# Mutating a minibinder against malonate decarboxylase acyl carrier protein

The target is malonate decarboxylase acyl carrier protein: METLSFEFPAGQPPKGRALVGCVGSGDLEVLLEPGTPGTLTIQVQTSVNGAEQRWQHLFERIFQEQTPPALNIDIHDFGATPGVVRLRLEQGFEEIGHD

The starting binder is: HHNIREAFIILKRLRVKSKKKYQRIVDDFLDEVAKNAGDEIRLYETLEDAEDKIFALFRQRRFLLKNPEYVRAMTLLMNGLEMVVEETIKRANQ

Computed backbone of the complex, before any changes:
Amino acid sequence: METLSFEFPAGQPPKGRALVGCVGSGDLEVLLEPGTPGTLTIQVQTSVNGAEQRWQHLFERIFQEQTPPALNIDIHDFGATPGVVRLRLEQGFEEIGHD
Amino acid sequence: HHNIREAFIILKRLRVKSKKKYQRIVDDFLDEVAKNAGDEIRLYETLEDAEDKIFALFRQRRFLLKNPEYVRAMTLLMNGLEMVVEETIKRANQ
């Protein structure tokens, strides 16, 4: 199990937080919390070793198109495919965007 | 491609307006996979491009992410696209 850290420029923090996903093979848990203005941070605990560049590439694809809100994101990954990771992040963003 | 077929059955049942856009993304993806069957790097690039296009459609209709059937359809679609790439790579390595 590896712990990886990533950081991206961001805008303002949201008011809400979200916990999405589940513990299970091929899935992940994602905790999204308001972060320090200007910064989005991601910590990944993953059961798949040696995948740091794969995670970096995925997050660049997600967070460099538009300036994201400032969040602290904690991910516990149990071998999710990149598509499922993106889906869980989108669920989390949607949950945060509503009261 | 069972997962992909099931995903579109659900999208049709939900009357999702963007279903044709998803179908075009998948059709283009399958064509590119066939053209690049021996090139693992190109196959993963093809997968990522399809995912980026699907992600762009998600952002246009975010309220659908509250519908569990829609989330299931998208999970099936994402897993299905990756399975196509994995199967193609496995076959090419035989």
């Amino acid at each position: 199990m590896e712990t990886l850290s990533f950081e991206f420029p961001a805008g303002q923090p949201p008011k809400g937080r979200a916990l999405v996903g589940c513990v299970g093979s091929g899935d992940l848990e994602v905790l999204l919390e308001p972060g320090t203005p200007g910064t989005l941070t991601i910590q990944v605990q993953t059961s798949v070793n040696g995948a740091e560049q794969r995670w970096q590439h995925l997050f660049e694809r997600i967070f460099q198109e538009q300036t994201p809100p400032a969040l602290n994101i904690d991910i516990h990954d149990f071998g999710a495919t990149p598509g499922v990771v993106r889906l869980r992040l989108e669920q989390g963003f949607e949950e945060i965007g509503h009261d | 491609h069972h997962n992909i077929r099931e995903a579109f059955i659900i999208l049709k049942r939900l009357r999702v307006k963007s279903k044709k856009k998803y179908q075009r993304i998948v059709d283009d993806f399958l064509d590119e996979v066939a053209k690049n069957a021996g090139d693992e790097i190109r196959l993963y690039e093809t997968l990522e491009d399809a995912e980026d296009k699907i992600f762009a459609l998600f952002r246009q209709r975010r309220f659908l992410l509250k519908n569990p059937e829609y989330v299931r359809a998208m999970t099936l679609l994402m897993n299905g696209l990756e399975m196509v790439v994995e199967e193609t790579i496995k076959r090419a390595n035989q």

All structures and outcomes here are computed predictions, not measurements.

## Step 1: E82K

Binder Glu82, in helix 5, forms a salt bridge with target Arg54 and rests against Thr81. Can you tell me whether E82K improves or worsens predicted binding?

Neither; it looks neutral, so the start remains the parent sequence, the best design so far. Lys82 still touches Thr81 and hydrogen-bonds to the target's Gly79 backbone, while contacts shift elsewhere. The Arg54 bridge seems dispensable.

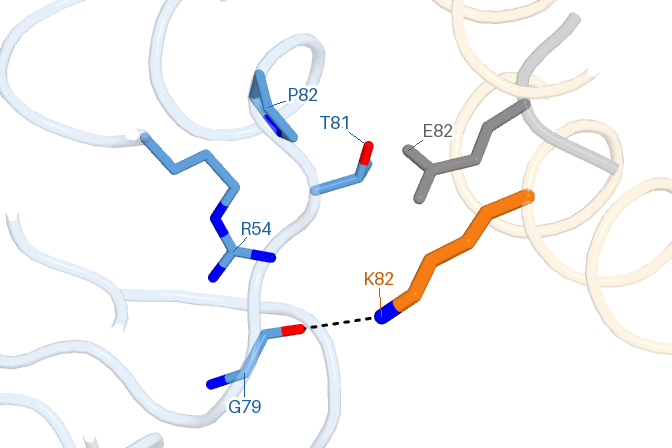
E82K beside target Arg54, Gly79, Thr81 and Pro82, with the old side chain gray, the new one orange and target residues blue. Here and below, any dashes link polar atoms that lie close in one sampled model; the discussion ignores those that don't recur across predictions.

## Step 2: D52G and E82I

Binder Asp52, in helix 3, pairs with target Arg61 and Arg86, as Glu82 does with Arg54. Do D52G and E82I make this a better binder in the prediction?

No, a worse one, and both are dropped. The variant cannot be placed reliably. Glycine removes a charge and tends to destabilize helices, making it the likelier cause, though neither mutation is tested alone.

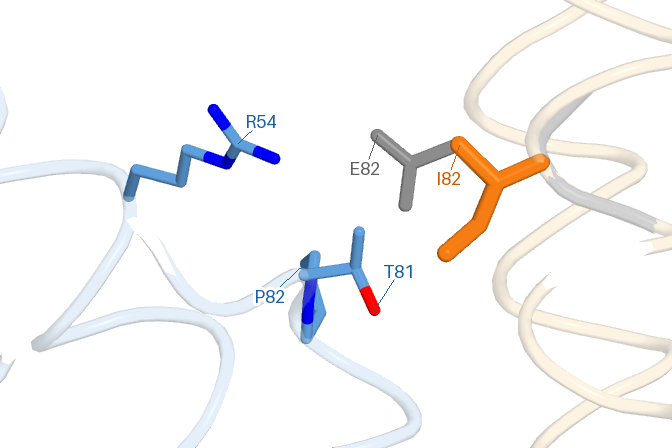
E82I, laid onto the earlier design's pose, near target Arg54, Thr81 and Pro82.

## Step 3: E51K

Binder Glu51, in helix 3, also pairs with target Arg61. What do you predict E51K does to target engagement?

Far weaker engagement is expected, so the parent sequence stays. No trustworthy binding arrangement emerges. Lysine presumably turns attraction to Arg61 into repulsion.

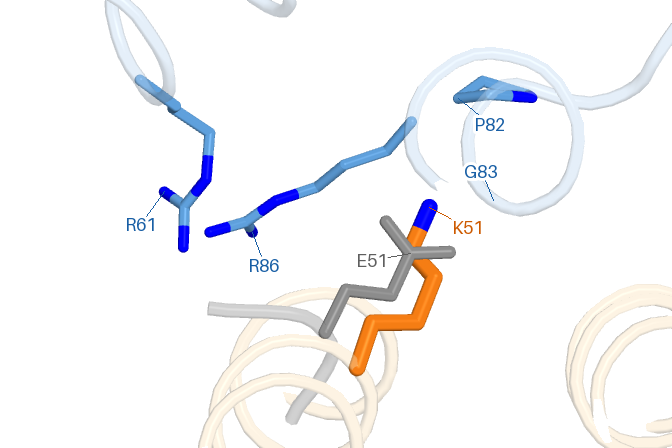
E51K with target Arg61, Pro82, Gly83 and Arg86.

## Step 4: K66S

Binder Lys66, in helix 4, lies against target Glu94 and His98. Would the K66S variant be predicted to bind better or worse than the parent sequence?

Neither; about the same, and lysine stays. Serine makes no lasting contact with the target, which suggests that lysine's contacts contribute little.

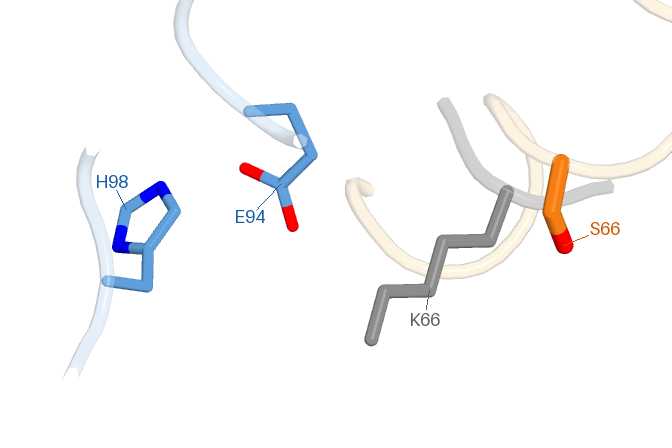
K66S with target Glu94 and His98.

## Step 5: R62M

Binder Arg62, in helix 4, forms a salt bridge with target Glu94. Does R62M improve or worsen computed binding?

It looks neutral and is not kept. Methionine leans on Glu94 without a charge, so simple contact may serve as well as the bridge.

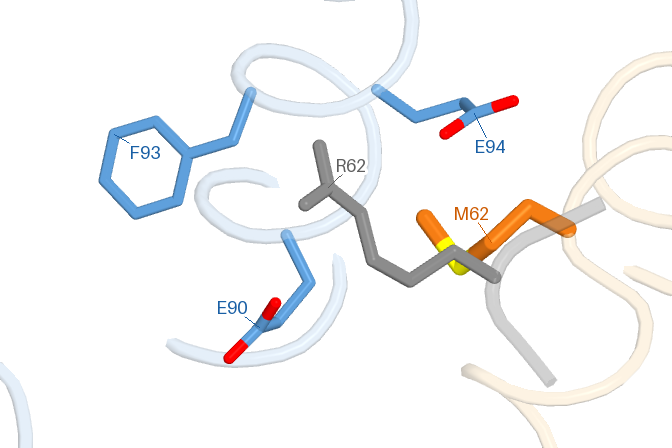
R62M with target Glu90, Phe93 and Glu94.

## Step 6: E51N and K66Q

Binder Glu51 pairs with target Arg61, while binder Lys66 touches target Glu94 and His98. Do E51N and K66Q give a better predicted binder?

No, a worse one, and neither is retained. Its position on the target is uncertain. Since position 66 tolerates serine, the lost charge at 51 is the stronger suspect.

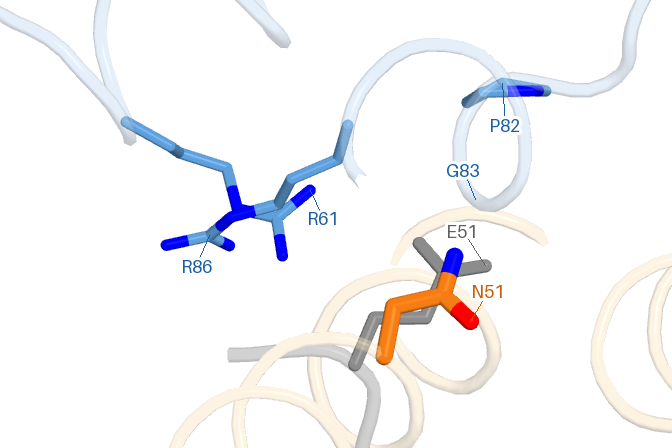
E51N with target Arg61, Pro82, Gly83 and Arg86.

## Step 7: R62K

Return to binder Arg62 and its bridge to target Glu94. What consequence do you predict for engagement after R62K?

Probably no change, according to the model, so arginine stays. Lysine touches Glu94 without bridging to it, again implying that this ion pair is optional.

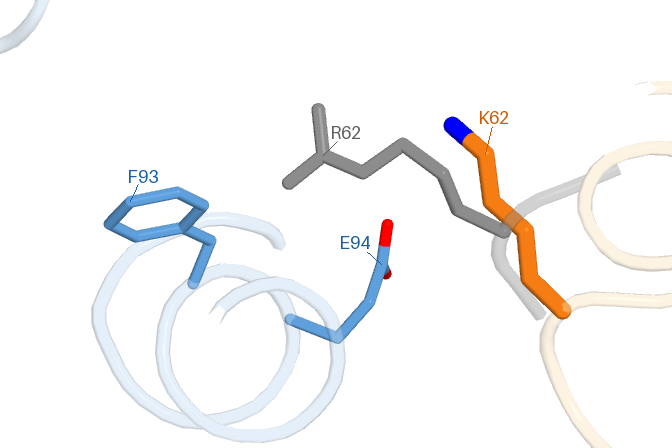
R62K with target Phe93 and Glu94.

## Step 8: F55R

Binder Phe55, in helix 3, lies against target Arg86 and Glu90. Would you expect the F55R variant to bind better or worse than the parent sequence?

Far worse, by prediction, and it is discarded. The model settles on no dependable complex. The ring probably covers the nonpolar stems of those target side chains, whereas arginine would bring positive charge beside Arg86.

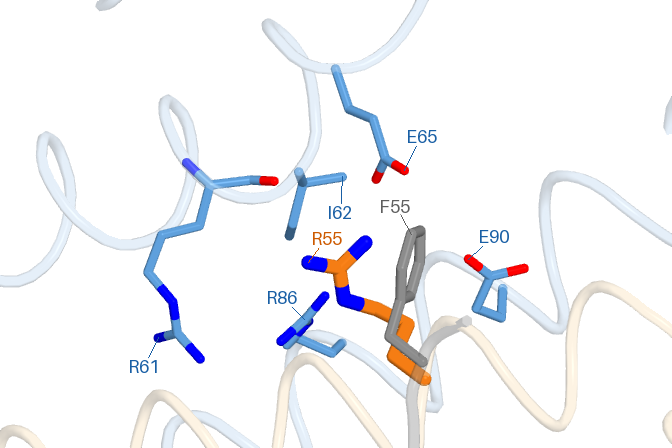
F55R, laid onto the earlier design's pose, near target Arg61, Ile62, Glu65, Arg86 and Glu90.

## Step 9: K66R and E82Q

Binder Lys66 touches target Glu94 and His98, and binder Glu82 meets target Arg54 and Thr81. Can you tell whether K66R with E82Q improves or worsens modelled binding?

It improves it, and this variant becomes the parent sequence. Arg66 forms a salt bridge with Glu94 while still touching His98. Gln82 keeps Thr81 but gives up Arg54. Arginine's longer reach may help, though the credit cannot be divided between the mutations.

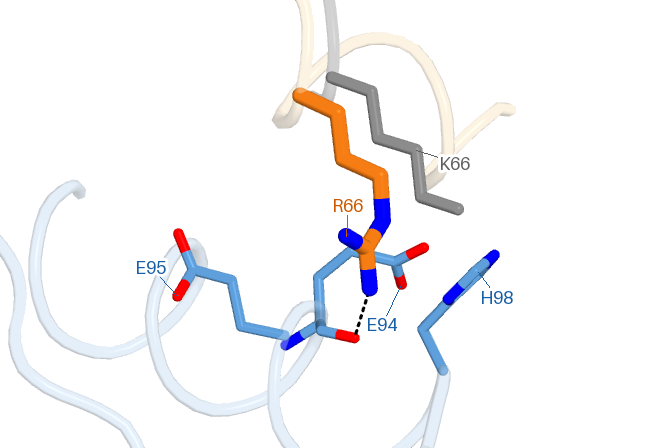
K66R with target Glu94, Glu95 and His98.

## Step 10: L65F

Binder Leu65, in helix 4, sits against target Glu90 and Glu94. Does L65F make a better binder in the model?

No, it's no different, and leucine stays. Phenylalanine additionally reaches target Leu87 and Gln91, but leucine apparently supplies enough nonpolar surface already.

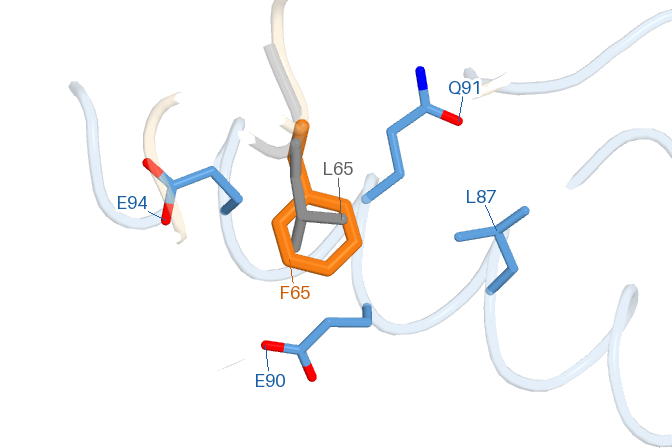
L65F with target Leu87, Glu90, Gln91 and Glu94.

## Step 11: D52Y and R59L

Binder Asp52 bridges to target Arg61 and Arg86, while binder Arg59, also in helix 3, sits near the like charge of Arg86. What do you predict for engagement with D52Y and R59L?

Weaker engagement is predicted, and both are set aside. Neither new residue holds a stable target contact. Despite some gains elsewhere, binder Glu48, Glu51 and Met74 lose contacts with target His57, Arg61 and Leu87, respectively. Removing Asp52 plausibly unsettles the acidic cluster, although that mutation is not isolated.

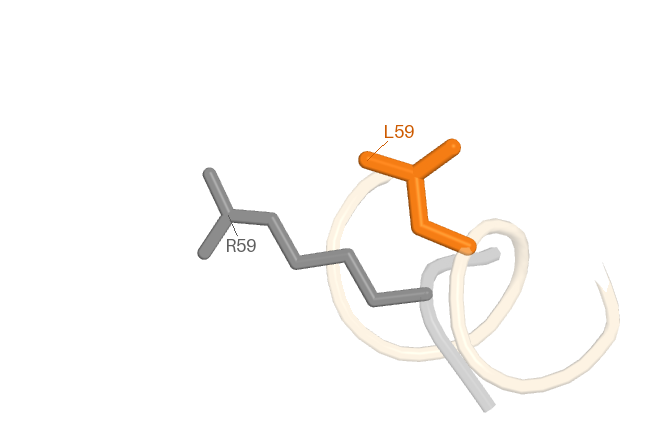
R59L, with the old binder laid onto the new pose and no target residue close enough to draw.

## Step 12: M78L

Binder Met78, in helix 5, covers target Gly83. Should we expect the M78L variant to bind better or worse than the parent sequence?

Better, the prediction says, and the mutation is carried forward. Leu78 keeps Gly83 and adds target Leu87. Its branched shape probably fits this nonpolar patch more snugly than flexible methionine.

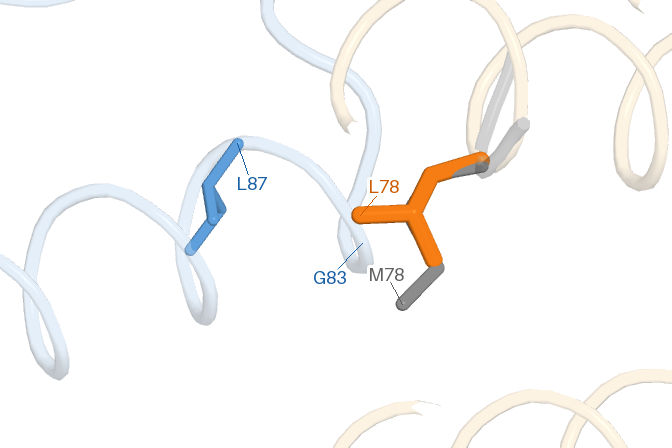
M78L with target Gly83 and Leu87.

## Step 13: R59T

Binder Arg59 remains near target Arg86 and now also bridges to target Glu90. Does R59T improve or worsen predicted binding?

It improves it, and joins the parent sequence. Thr59 has no persistent target contact, so relief from repulsion by Arg86 may outweigh the lost bridge. Any similar benefit from R59L could have been masked by D52Y.

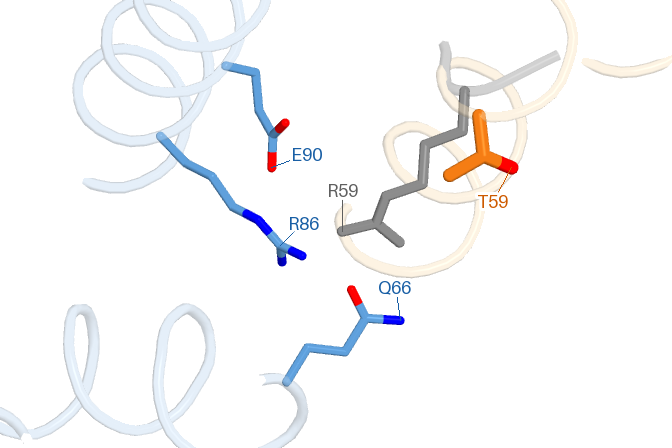
R59T with target Gln66, Arg86 and Glu90.

## Step 14: F58I

Binder Phe58, in helix 3, rests on target Leu87. Does F58I make a better predicted binder?

Yes, it does, and it is kept. Ile58 only grazes Leu87, so the contacts do not explain the gain.

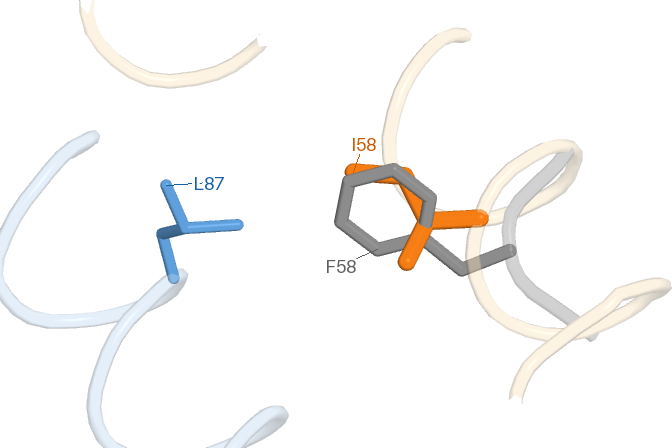
F58I with target Leu87.

## Step 15: E48Q and I58R

Binder Glu48, in helix 3, lies against target His57 and Arg61, hydrogen-bonding to the former and, through backbone, to the latter. Binder Ile58 brushes target Leu87. How do you predict E48Q and I58R affect engagement?

Much weaker engagement is computed, so the parent sequence stands. Gln48 only leans on Arg61. Arg58 bridges to target Glu90, while binder Arg62 loses the bridge it has by now formed there. Lost hydrogen bonds, competition for Glu90 or both could be responsible.

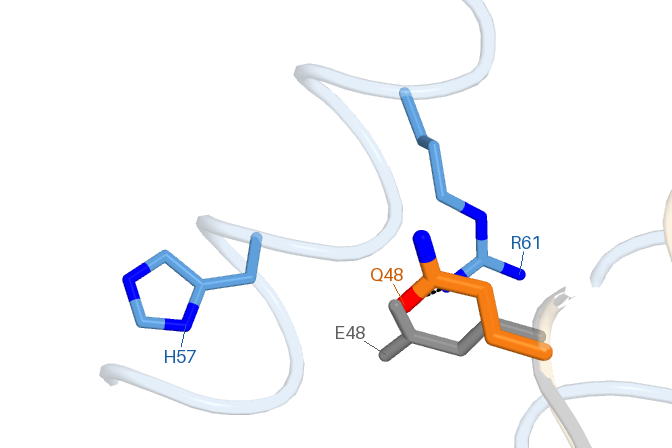
E48Q with target His57 and Arg61.

## Step 16: T59N

Binder Thr59 just skims target Glu90. Would the T59N variant be expected to bind better or worse than the parent sequence?

About the same in the model, and threonine stays. Asparagine has no consistent target partner, fitting the idea that a small, uncharged residue suffices here.

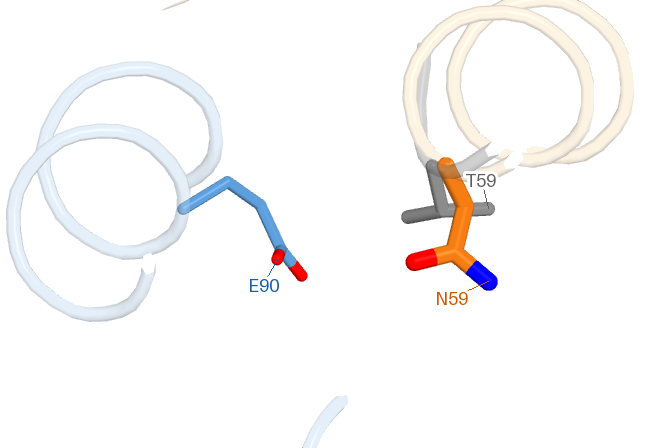
T59N with target Glu90.

## Step 17: E48K and L78Y

Binder Glu48 holds target His57 and Arg61, and binder Leu78 covers target Gly83 and Leu87. Can you tell me whether E48K with L78Y improves or worsens predicted binding?

It worsens it greatly, and neither is kept. Lys48 puts positive charge near Arg61, and binder Glu51 loses its bridge there. Tyr78 adds target Val84, but amid other shifts, binder Phe55 leaves Leu87 and binder Asn79 loses its hydrogen bond to target Thr81. Repulsion is a likely cause, though tyrosine's bulk may contribute.

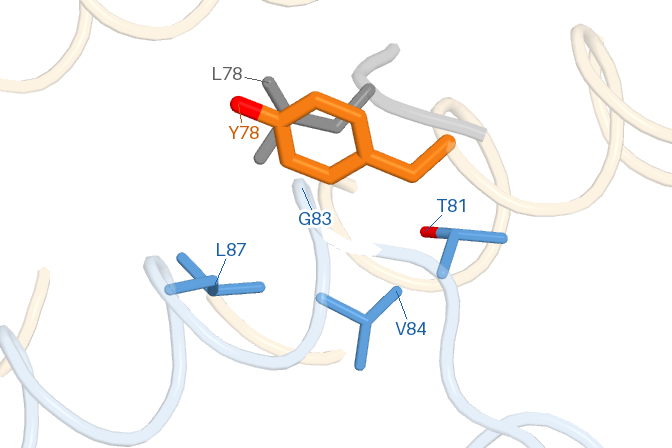
L78Y with target Thr81, Gly83, Val84 and Leu87.

## What does this target want from a binder?

The best design in the series carries F58I, R59T, K66R, M78L and E82Q. It is predicted to bind far better than the start, with a confidently modelled interface.

Its sequence is: HHNIREAFIILKRLRVKSKKKYQRIVDDFLDEVAKNAGDEIRLYETLEDAEDKIFALITQRRFLLRNPEYVRAMTLLLNGLQMVVEETIKRANQ

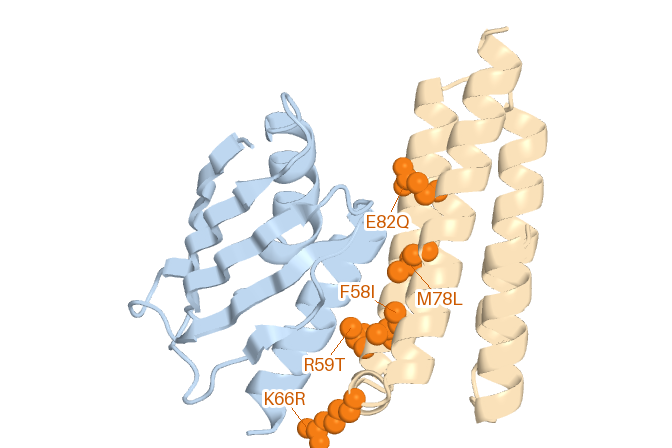
The final complex, with the target pale blue, the binder pale orange and side chains that differ from the start as orange spheres.

The predictions favor an acidic face on binder helix 3, where Glu48, Glu51 and Asp52 meet the target patch of His57, Arg61 and Arg86. They also favor nonpolar cover around target Leu87, supplied by binder Phe55, Met74 and Leu78, with isoleucine preferred to phenylalanine at 58. Binder position 59 does well with a small, uncharged residue.

Elsewhere the demands look looser. Binder Arg62, Leu65 and Arg66 gather around target Glu94, and each position tolerates a substitution. Binder Asn79 and Gln82 meet target Thr81, with Gln82 and Arg66 favored as a pair.

Above all, the predictions argue against positive charge at binder positions 51 and 55, near the target's arginines, and they disfavor arginine at 59 too. Removing the binder's acids at 48 or 52 also looks risky, though that evidence comes only from paired mutations.